# Designing a minibinder for an Arthrobacter acyltransferase

The target is an acyltransferase from Arthrobacter, possibly just one domain of it.

Target sequence: MAAFLLPPYSMRRVRAMCFRLGGAKIALGSEICGGTRMTGSTVHIGKGSFIGADVLIEANTSAEVRVGENVAIGPRTTILTSTHEIGEHKKRAGNAVARSVSIGDGAWIGANATILPGISIGSGAVVAAGTVVHKDVPGSVVVGGQPVRLIRNLSVTS

Starting minibinder: QDDFDDEEDALFFMEMMEEEVEQGENNPEAVELFMEAYELLKSRVGEELLEKMEAFLDFIEERQQQ

The two are predicted to dock like this:
């Protein structure tokens, strides 16, 4: 992480508006830090969400990324929707596939996480920094580690 | 989201930009972000609003020189 976070932390609401004007379905009041990129416009970001610096959101017409309300996504996190079937020896990256990703309301995704294609992260879930998420995360839990595992349950009322 | 309105969004954009420029010190991204929004909107909103956006550029540049 660079010691100086400006200008990535300035103009966050304005930057979110630029993505919205570019076609992404971003609610007014969302914030997006500098360096963050989207590869397509099939991205939904709900009200009150904060997208950290240098986040990559991969989306296309075949697979969308849905981020709920009041979600926080840490810097350098990558959200992927495209992959390949494992092919034969001569070309392991076989047929292309796309799978949507969803992140439920109130979730907190730590810095430098990787969310793989097709993953659903439940409402109020916390994904620890540096986690590679290769299976769905229930709501109101903390997951982390390598391989990813349940760390603890959280209250759904507080 | 069927509720997006380009002219309303342009007005919100200018309001948000004004707030950021008034509150912040020199921010080299301000003109860059403004021009990005202008290029996206110029074929989607009316001439009167585009003229207002063009005049708003002077406001942004003045604040960035402080």

Every structure and effect on binding here is a computational judgment, based on how a structure prediction model scores the interface, and none is measured.

## 1. F4D+R44I

What happens when F4D+R44I changes two loop residues of the starting binder? The pair is predicted to be deleterious. Binder Phe4 originally rests against target Arg20 and Lys25, while binder Arg44 hydrogen-bonds to the backbone of target Leu21. Isoleucine's side chain cannot make that bond, and aspartate lacks a ring's broad surface. The candidate cannot be placed reliably, so either loss could matter.

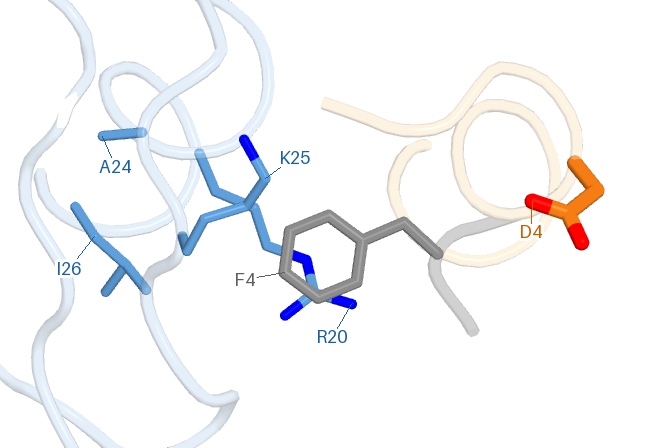
F4D overlaid on the earlier pose near target Arg20 and Lys25, with the old side chain gray, the new one orange and target residues blue. Dashes in these pictures mark polar contacts in a single prediction; a bond that most other predictions lack is treated as absent in the text.

## 2. D9Q+A30I+F34Y

How does D9Q+A30I+F34Y, spanning both binder helices, compare with the starting design? It is inferior by the score. Binder Gln9 trades aspartate's salt bridge with target Arg20 for a hydrogen bond and reaches target Leu21. Binder Ile30 meets target Met11 more fully than alanine does, and position 34 stays off the interface. Binder Glu19 also loses its salt bridge to target Arg13, but no single cause stands out.

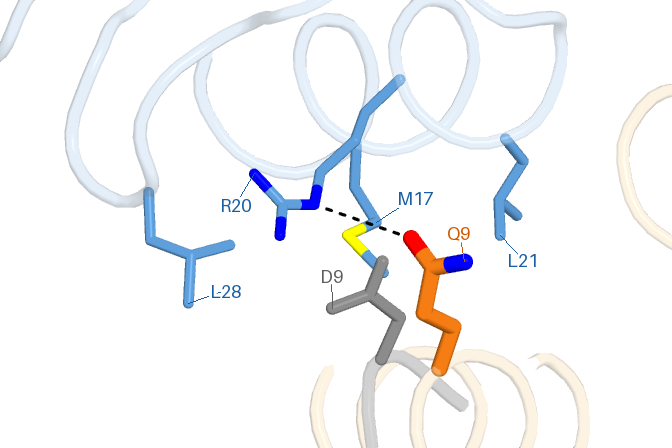
D9Q beside target Met17, Arg20, Leu21 and Leu28.

## 3. Q1S+M17I

What does Q1S+M17I do at the binder's N-terminus and first helix? It is predicted to weaken binding. Position 1 has no lasting target contact either way. Binder Met17 spans target Met11 and Val14, whereas isoleucine keeps only Val14, suggesting that methionine's flexible reach is useful here.

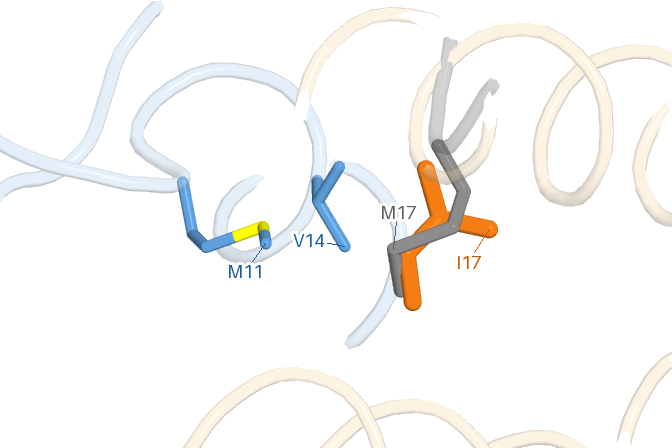
M17I with target Met11 and Val14.

## 4. F4Q+E29S+L41M

Where does F4Q+E29S+L41M leave the binder? Predicted binding diminishes, and the binding mode becomes uncertain. Besides removing the Phe4 ring, the mutations alter two contacts in the binder's second helix: Glu29's salt bridge with target Arg15 and Leu41's fit against target Leu21. Serine cannot form a salt bridge, which is one plausible cause.

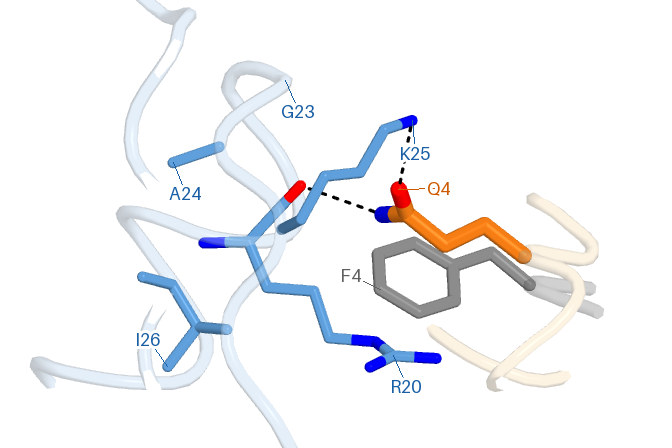
F4Q near target Arg20, Ala24 and Lys25.

## 5. E20Q+L33H

What follows from E20Q+L33H, one mutation in each helix? The combination is predicted to be strongly deleterious, with no dependable pose. In the current lead, still the starting design, Glu20 lies against target Met11, and Leu33 nestles among target Met11, Val14, Arg15 and Cys18. Glutamine keeps glutamate's shape, so a polar ring in leucine's largely hydrophobic seat is the likelier problem.

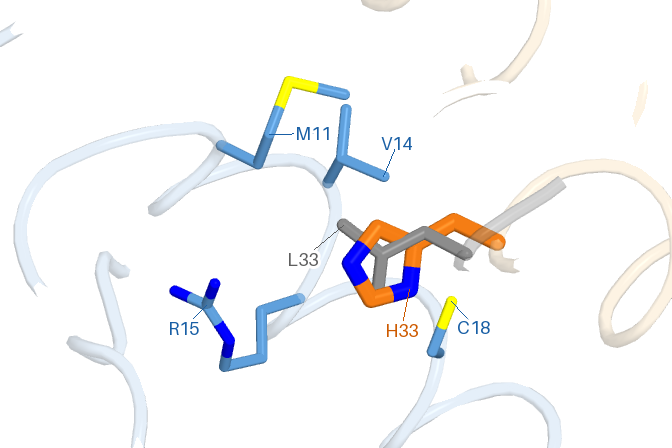
L33H among target Met11, Val14, Arg15 and Cys18.

## 6. F4E+F13I

How does the binder respond to F4E+F13I, which replaces two aromatic rings? It is far inferior by the score. The current lead's Phe13, in the first helix, covers Val14, Met17 and Cys18 of a target helix, and the smaller isoleucine may leave a gap. Glu4 could in principle pair with target Arg20 or Lys25, but no convincing arrangement emerges.

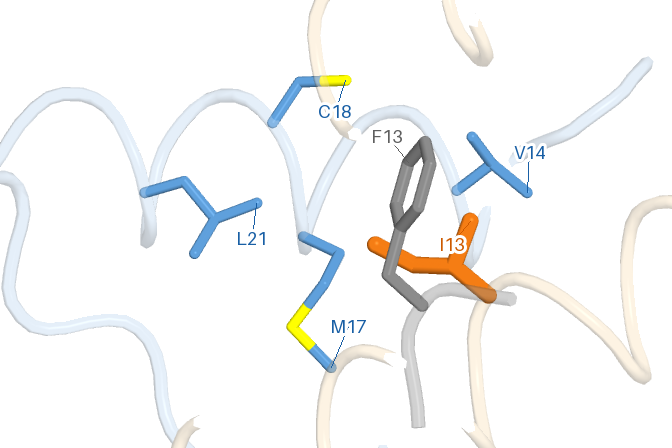
F13I facing target Val14, Met17, Cys18 and Leu21.

## 7. F4L+E19Q

What about F4L+E19Q, in the opening loop and first helix? The predicted effect is neutral, and the current lead stays. Binder Leu4 contacts target Leu28 instead of Arg20 and Lys25, while Gln19 gives up the salt bridge with target Arg13. Binder Asp2 gains a backbone hydrogen bond with target Arg20. Either the lost contacts matter little or the new ones compensate.

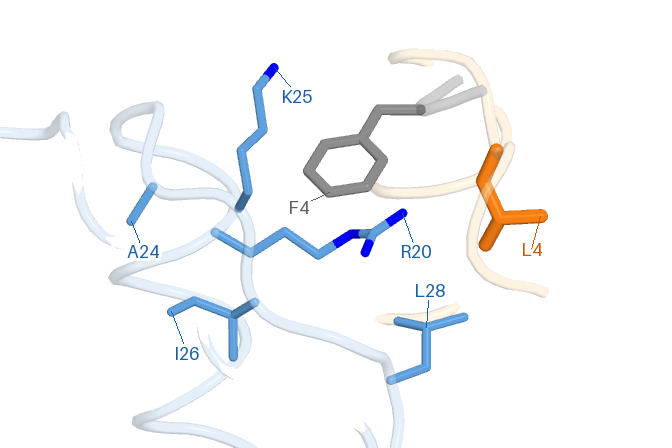
F4L with target Arg20, Lys25 and Leu28.

## 8. E20V+E29V+L41Y

How does E20V+E29V+L41Y fare? It is predicted to weaken binding sharply, leaving the pose unresolved. The valines remove binder Glu20's long reach toward target Met11 and Glu29's pairing with target Arg15, while tyrosine adds bulk beside target Leu21. Valine also favors helices less than glutamate does, so several explanations remain open.

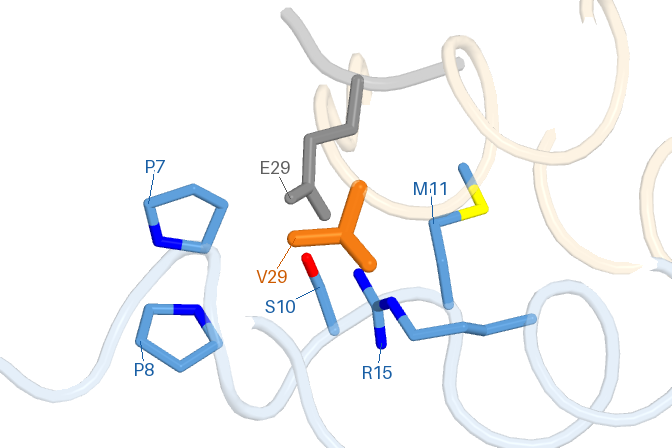
E29V overlaid on the earlier pose near target Pro7, Met11 and Arg15.

## 9. F4Y+D9Q+L40H

What comes of F4Y+D9Q+L40H? The trio is predicted to boost binding and becomes the current lead. Binder Tyr4 settles against target Leu28, and Gln9 hydrogen-bonds to target Arg20 while touching Met17 and Leu21. In the binder's second helix, His40 keeps leucine's contacts with target Leu21 and Gly22, and Glu36 now meets target Cys18. D9Q also appears in the inferior candidate 2, so it is no guarantee of a gain.

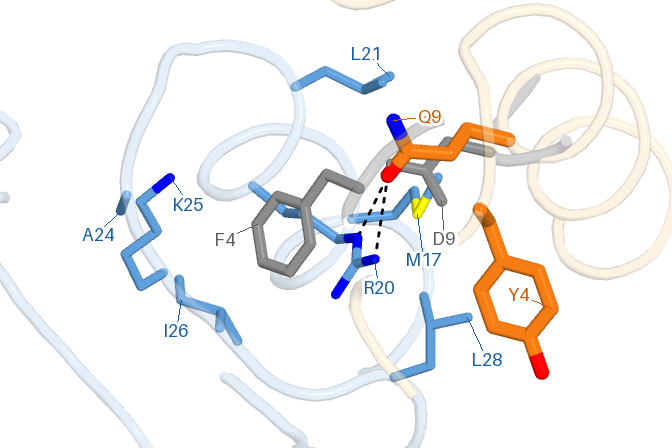
D9Q and F4Y near target Met17, Arg20, Leu21 and Leu28.

## 10. E25Q+E39G

What is the effect of E25Q+E39G, in the binder's connecting loop and second helix? This candidate is superior by the score, and both mutations carry forward. Neither position touches the target consistently, before or after, although binder Pro28 gains contact with target Pro7. Trimming the acidic binder's charge might help, but the contacts offer no clear explanation.

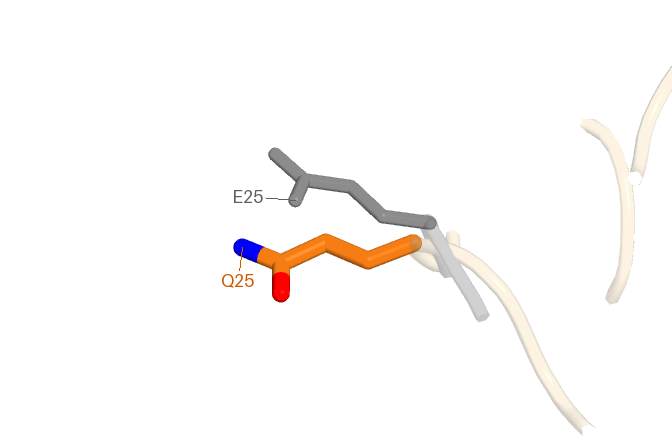
E25Q, with no target residue close enough to be drawn.

## 11. Y4F+F13L

How does Y4F+F13L measure up to the current lead? It is predicted to diminish binding. Binder Phe4 retains tyrosine's contact with target Leu28, but Leu13 only grazes target Val14 and Met17, which Phe13 covers. Together with candidate 6, this suggests that position 13 benefits from a large ring, though neither candidate tests it alone.

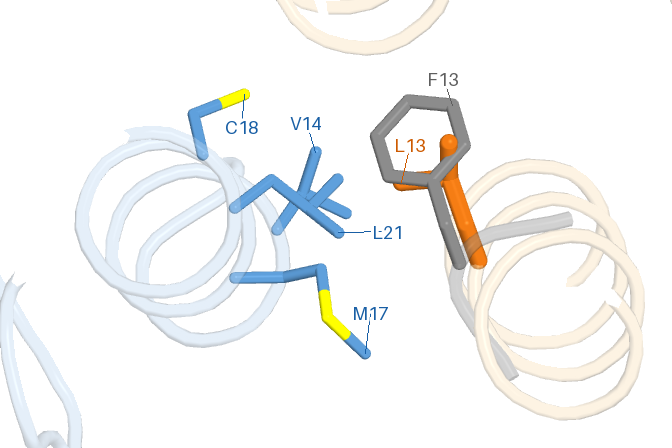
F13L opposite target Val14, Met17, Cys18 and Leu21.

## 12. M17Y+H40Y

What if M17Y+H40Y puts a tyrosine in each helix? Predicted binding falls steeply, and the model finds no trustworthy placement. The current lead's Met17 fits against target Met11 and Val14, and its His40 against target Leu21 and Gly22. A bulky, rigid tyrosine could crowd either site.

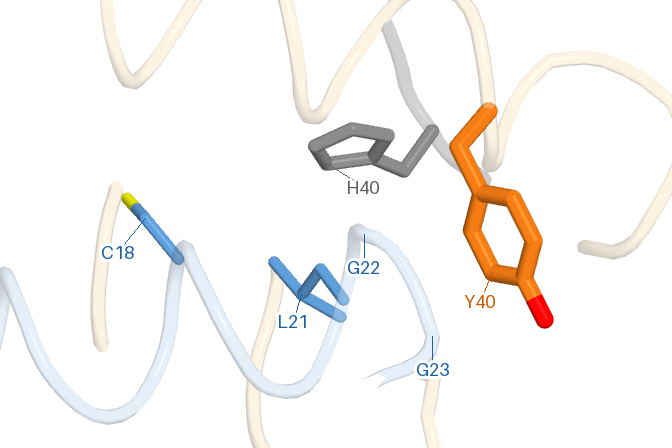
H40Y near target Cys18, Leu21, Gly22 and Gly23.

## 13. M16L+E29F

Which way does M16L+E29F move the prediction? The mutations are predicted to be deleterious. In the first helix, binder Leu16 touches target Arg13 and Val14 in place of methionine's partner, target Met17. Binder Phe29 reaches target Pro7 but forfeits the Arg15 salt bridge, and the new packing apparently fails to repay what is lost.

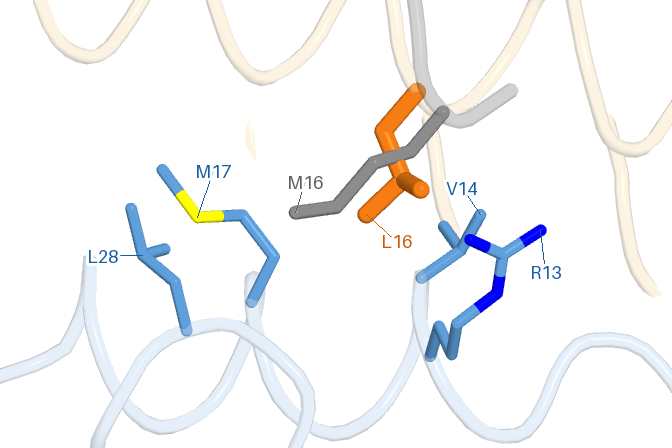
M16L with target Arg13, Val14, Met17 and Leu28.

## 14. Q9E+M16R

What results when Q9E+M16R adds two charges to the first helix? The pair is predicted to weaken binding. Binder Glu9 forms a salt bridge with target Arg20, but Arg16 brings a positive charge close to target Arg13, and binder Glu19 loses its bridge to that residue. Repulsion plausibly outweighs Arg16's added contact with the target helix.

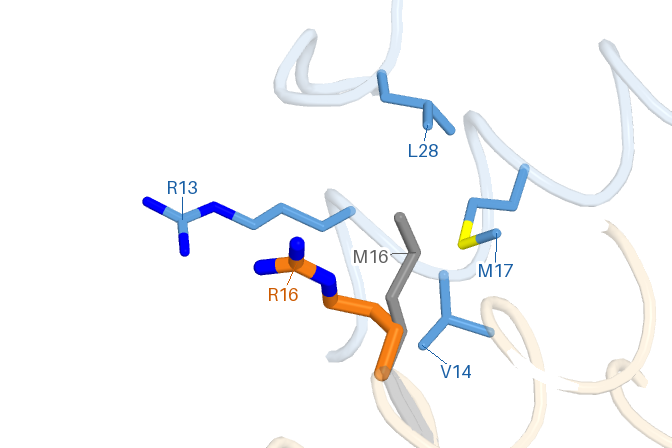
M16R beside target Arg13, Val14 and Met17.

## 15. E29H+E36Y

How does the second helix take to E29H+E36Y? The candidate is much inferior by the score. Binder Tyr36 touches target Cys18 just as glutamate does, while His29 loses the Arg15 salt bridge and finds no stable substitute. Every replacement of Glu29 so far accompanies a decline, which points to that charge pair, although other mutations are always present.

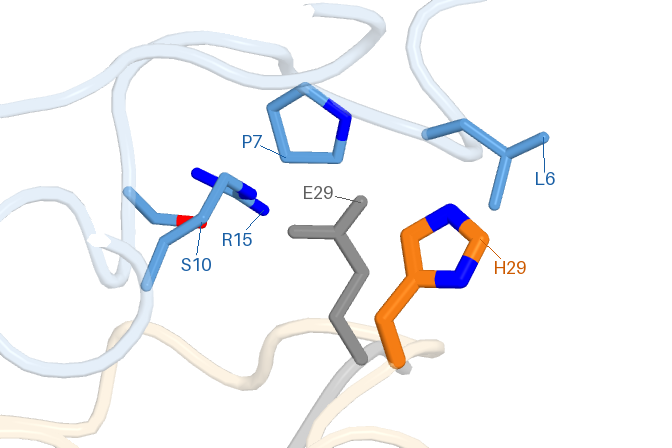
E29H near target Pro7, Ser10 and Arg15.

## 16. Q9E+F12I

Where does Q9E+F12I, both in the first helix, rank? It is predicted to strengthen binding and takes over as the current lead. Binder Glu9 turns the hydrogen bond with target Arg20 into a salt bridge. Binder Ile12 keeps phenylalanine's contact with target Leu28 and adds target Met17, while binder Phe13 reaches target Leu21. Since candidate 14 shares Q9E, the accompanying mutation seems to decide the outcome.

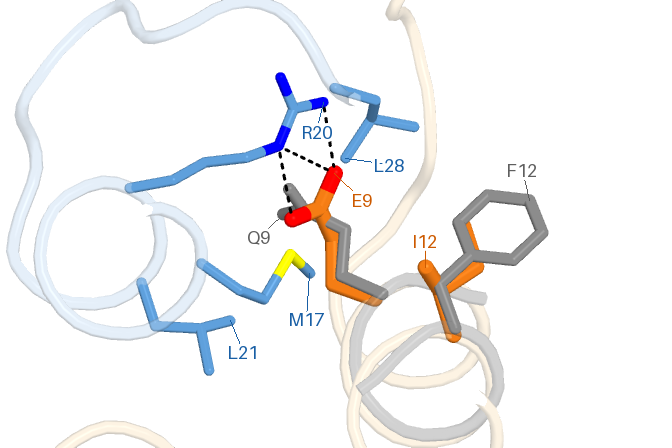
Q9E and F12I with target Met17, Arg20, Leu21 and Leu28.

## 17. Y4H+E9L

What difference does Y4H+E9L make? Predicted binding is essentially unchanged, so neither mutation is kept. Binder His4 only brushes target Arg20 and Leu28. Binder Leu9 gives up the salt bridge but lies along target Met17, Arg20 and Leu21, suggesting that hydrophobic contact can stand in for charge at this position.

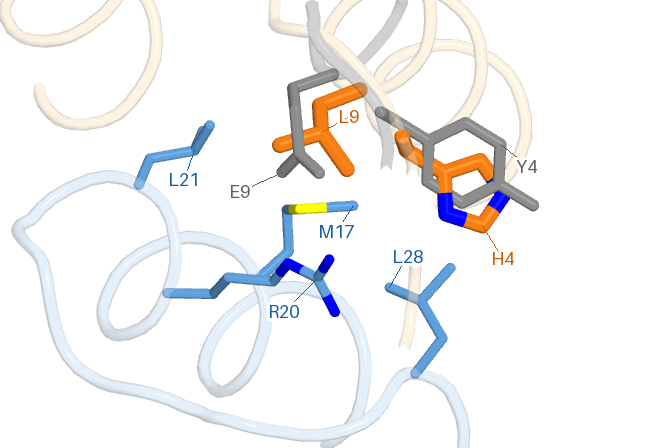
E9L and Y4H near target Met17, Arg20, Leu21 and Leu28.

## 18. N27M+A37G

What does N27M+A37G bring to the second helix? The pair is predicted to be beneficial and joins the current lead. Binder Met27 loses asparagine's contact with target Met11, and Gly37, like alanine, only skims target Cys18 and Leu21. However, binder Gln25 and Glu29 now touch target Met11, and Glu29 also meets target Ser10. The gain may be indirect, arising as the neighbors resettle.

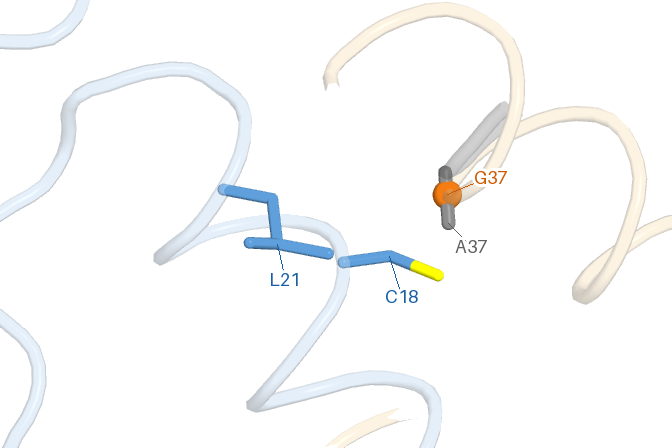
A37G across from target Cys18 and Leu21.

## 19. N26D+L33A+G37F

How does N26D+L33A+G37F compare with the current lead? It is predicted to diminish binding greatly, and its position on the target is unclear. The binder's loop residue Asn26 has only glancing contact with target Leu5 and Pro7. Alanine at 33 would vacate much of leucine's hydrophobic seat, while Phe37 may crowd target Cys18 and Leu21. As in candidate 5, losing Leu33 is a plausible cause.

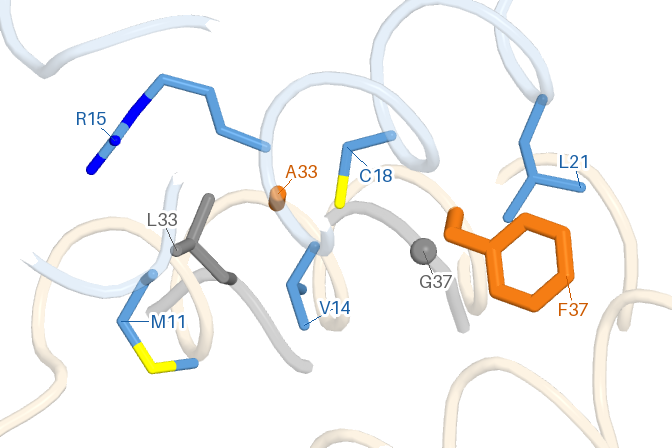
L33A and G37F overlaid on the earlier pose near target Met11, Val14, Arg15, Cys18 and Leu21.

## The final design

Candidate 18 is the overall best, far superior to the start by the score and with a confidently predicted interface. It carries F4Y+D9E+F12I+E25Q+N27M+A37G+E39G+L40H.

Final sequence: QDDYDDEEEALIFMEMMEEEVEQGQNMPEAVELFMEGYGHLKSRVGEELLEKMEAFLDFIEERQQQ

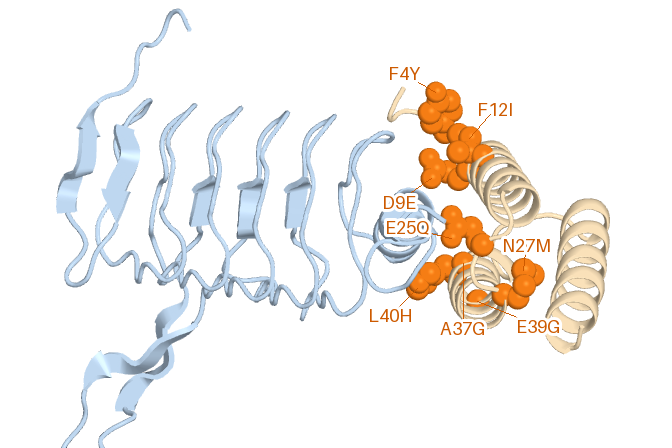
The whole final complex, with the target pale blue, the binder pale orange and side chains that differ from the start as orange spheres.

## What this target wants

The predictions favor two binder helices that cover the target's hydrophobic strip of Met11, Val14, Met17, Cys18 and Leu21. Because mutations come in groups, each position's preference is an inference. The binder's core appears to be leucine at 33, a large ring at 13 and flexible methionine at 17, supported by Met16, Ile12 and Leu41.

Around that core, the predictions favor binder Glu29 paired with target Arg15 and retain binder Arg44's hydrogen bond to the target Leu21 backbone. Binder position 9 accommodates glutamate or leucine beside target Arg20, position 4 takes tyrosine near target Leu28, and position 40 accepts leucine or histidine.

They disfavor shrinking binder positions 13 or 33, making 33 polar, removing the acid at 29 and placing a positive charge beside target Arg13. Acids or glutamine at 4, and large rings at 17, 37 or 40, appear only in candidates with weaker predicted binding and are best avoided.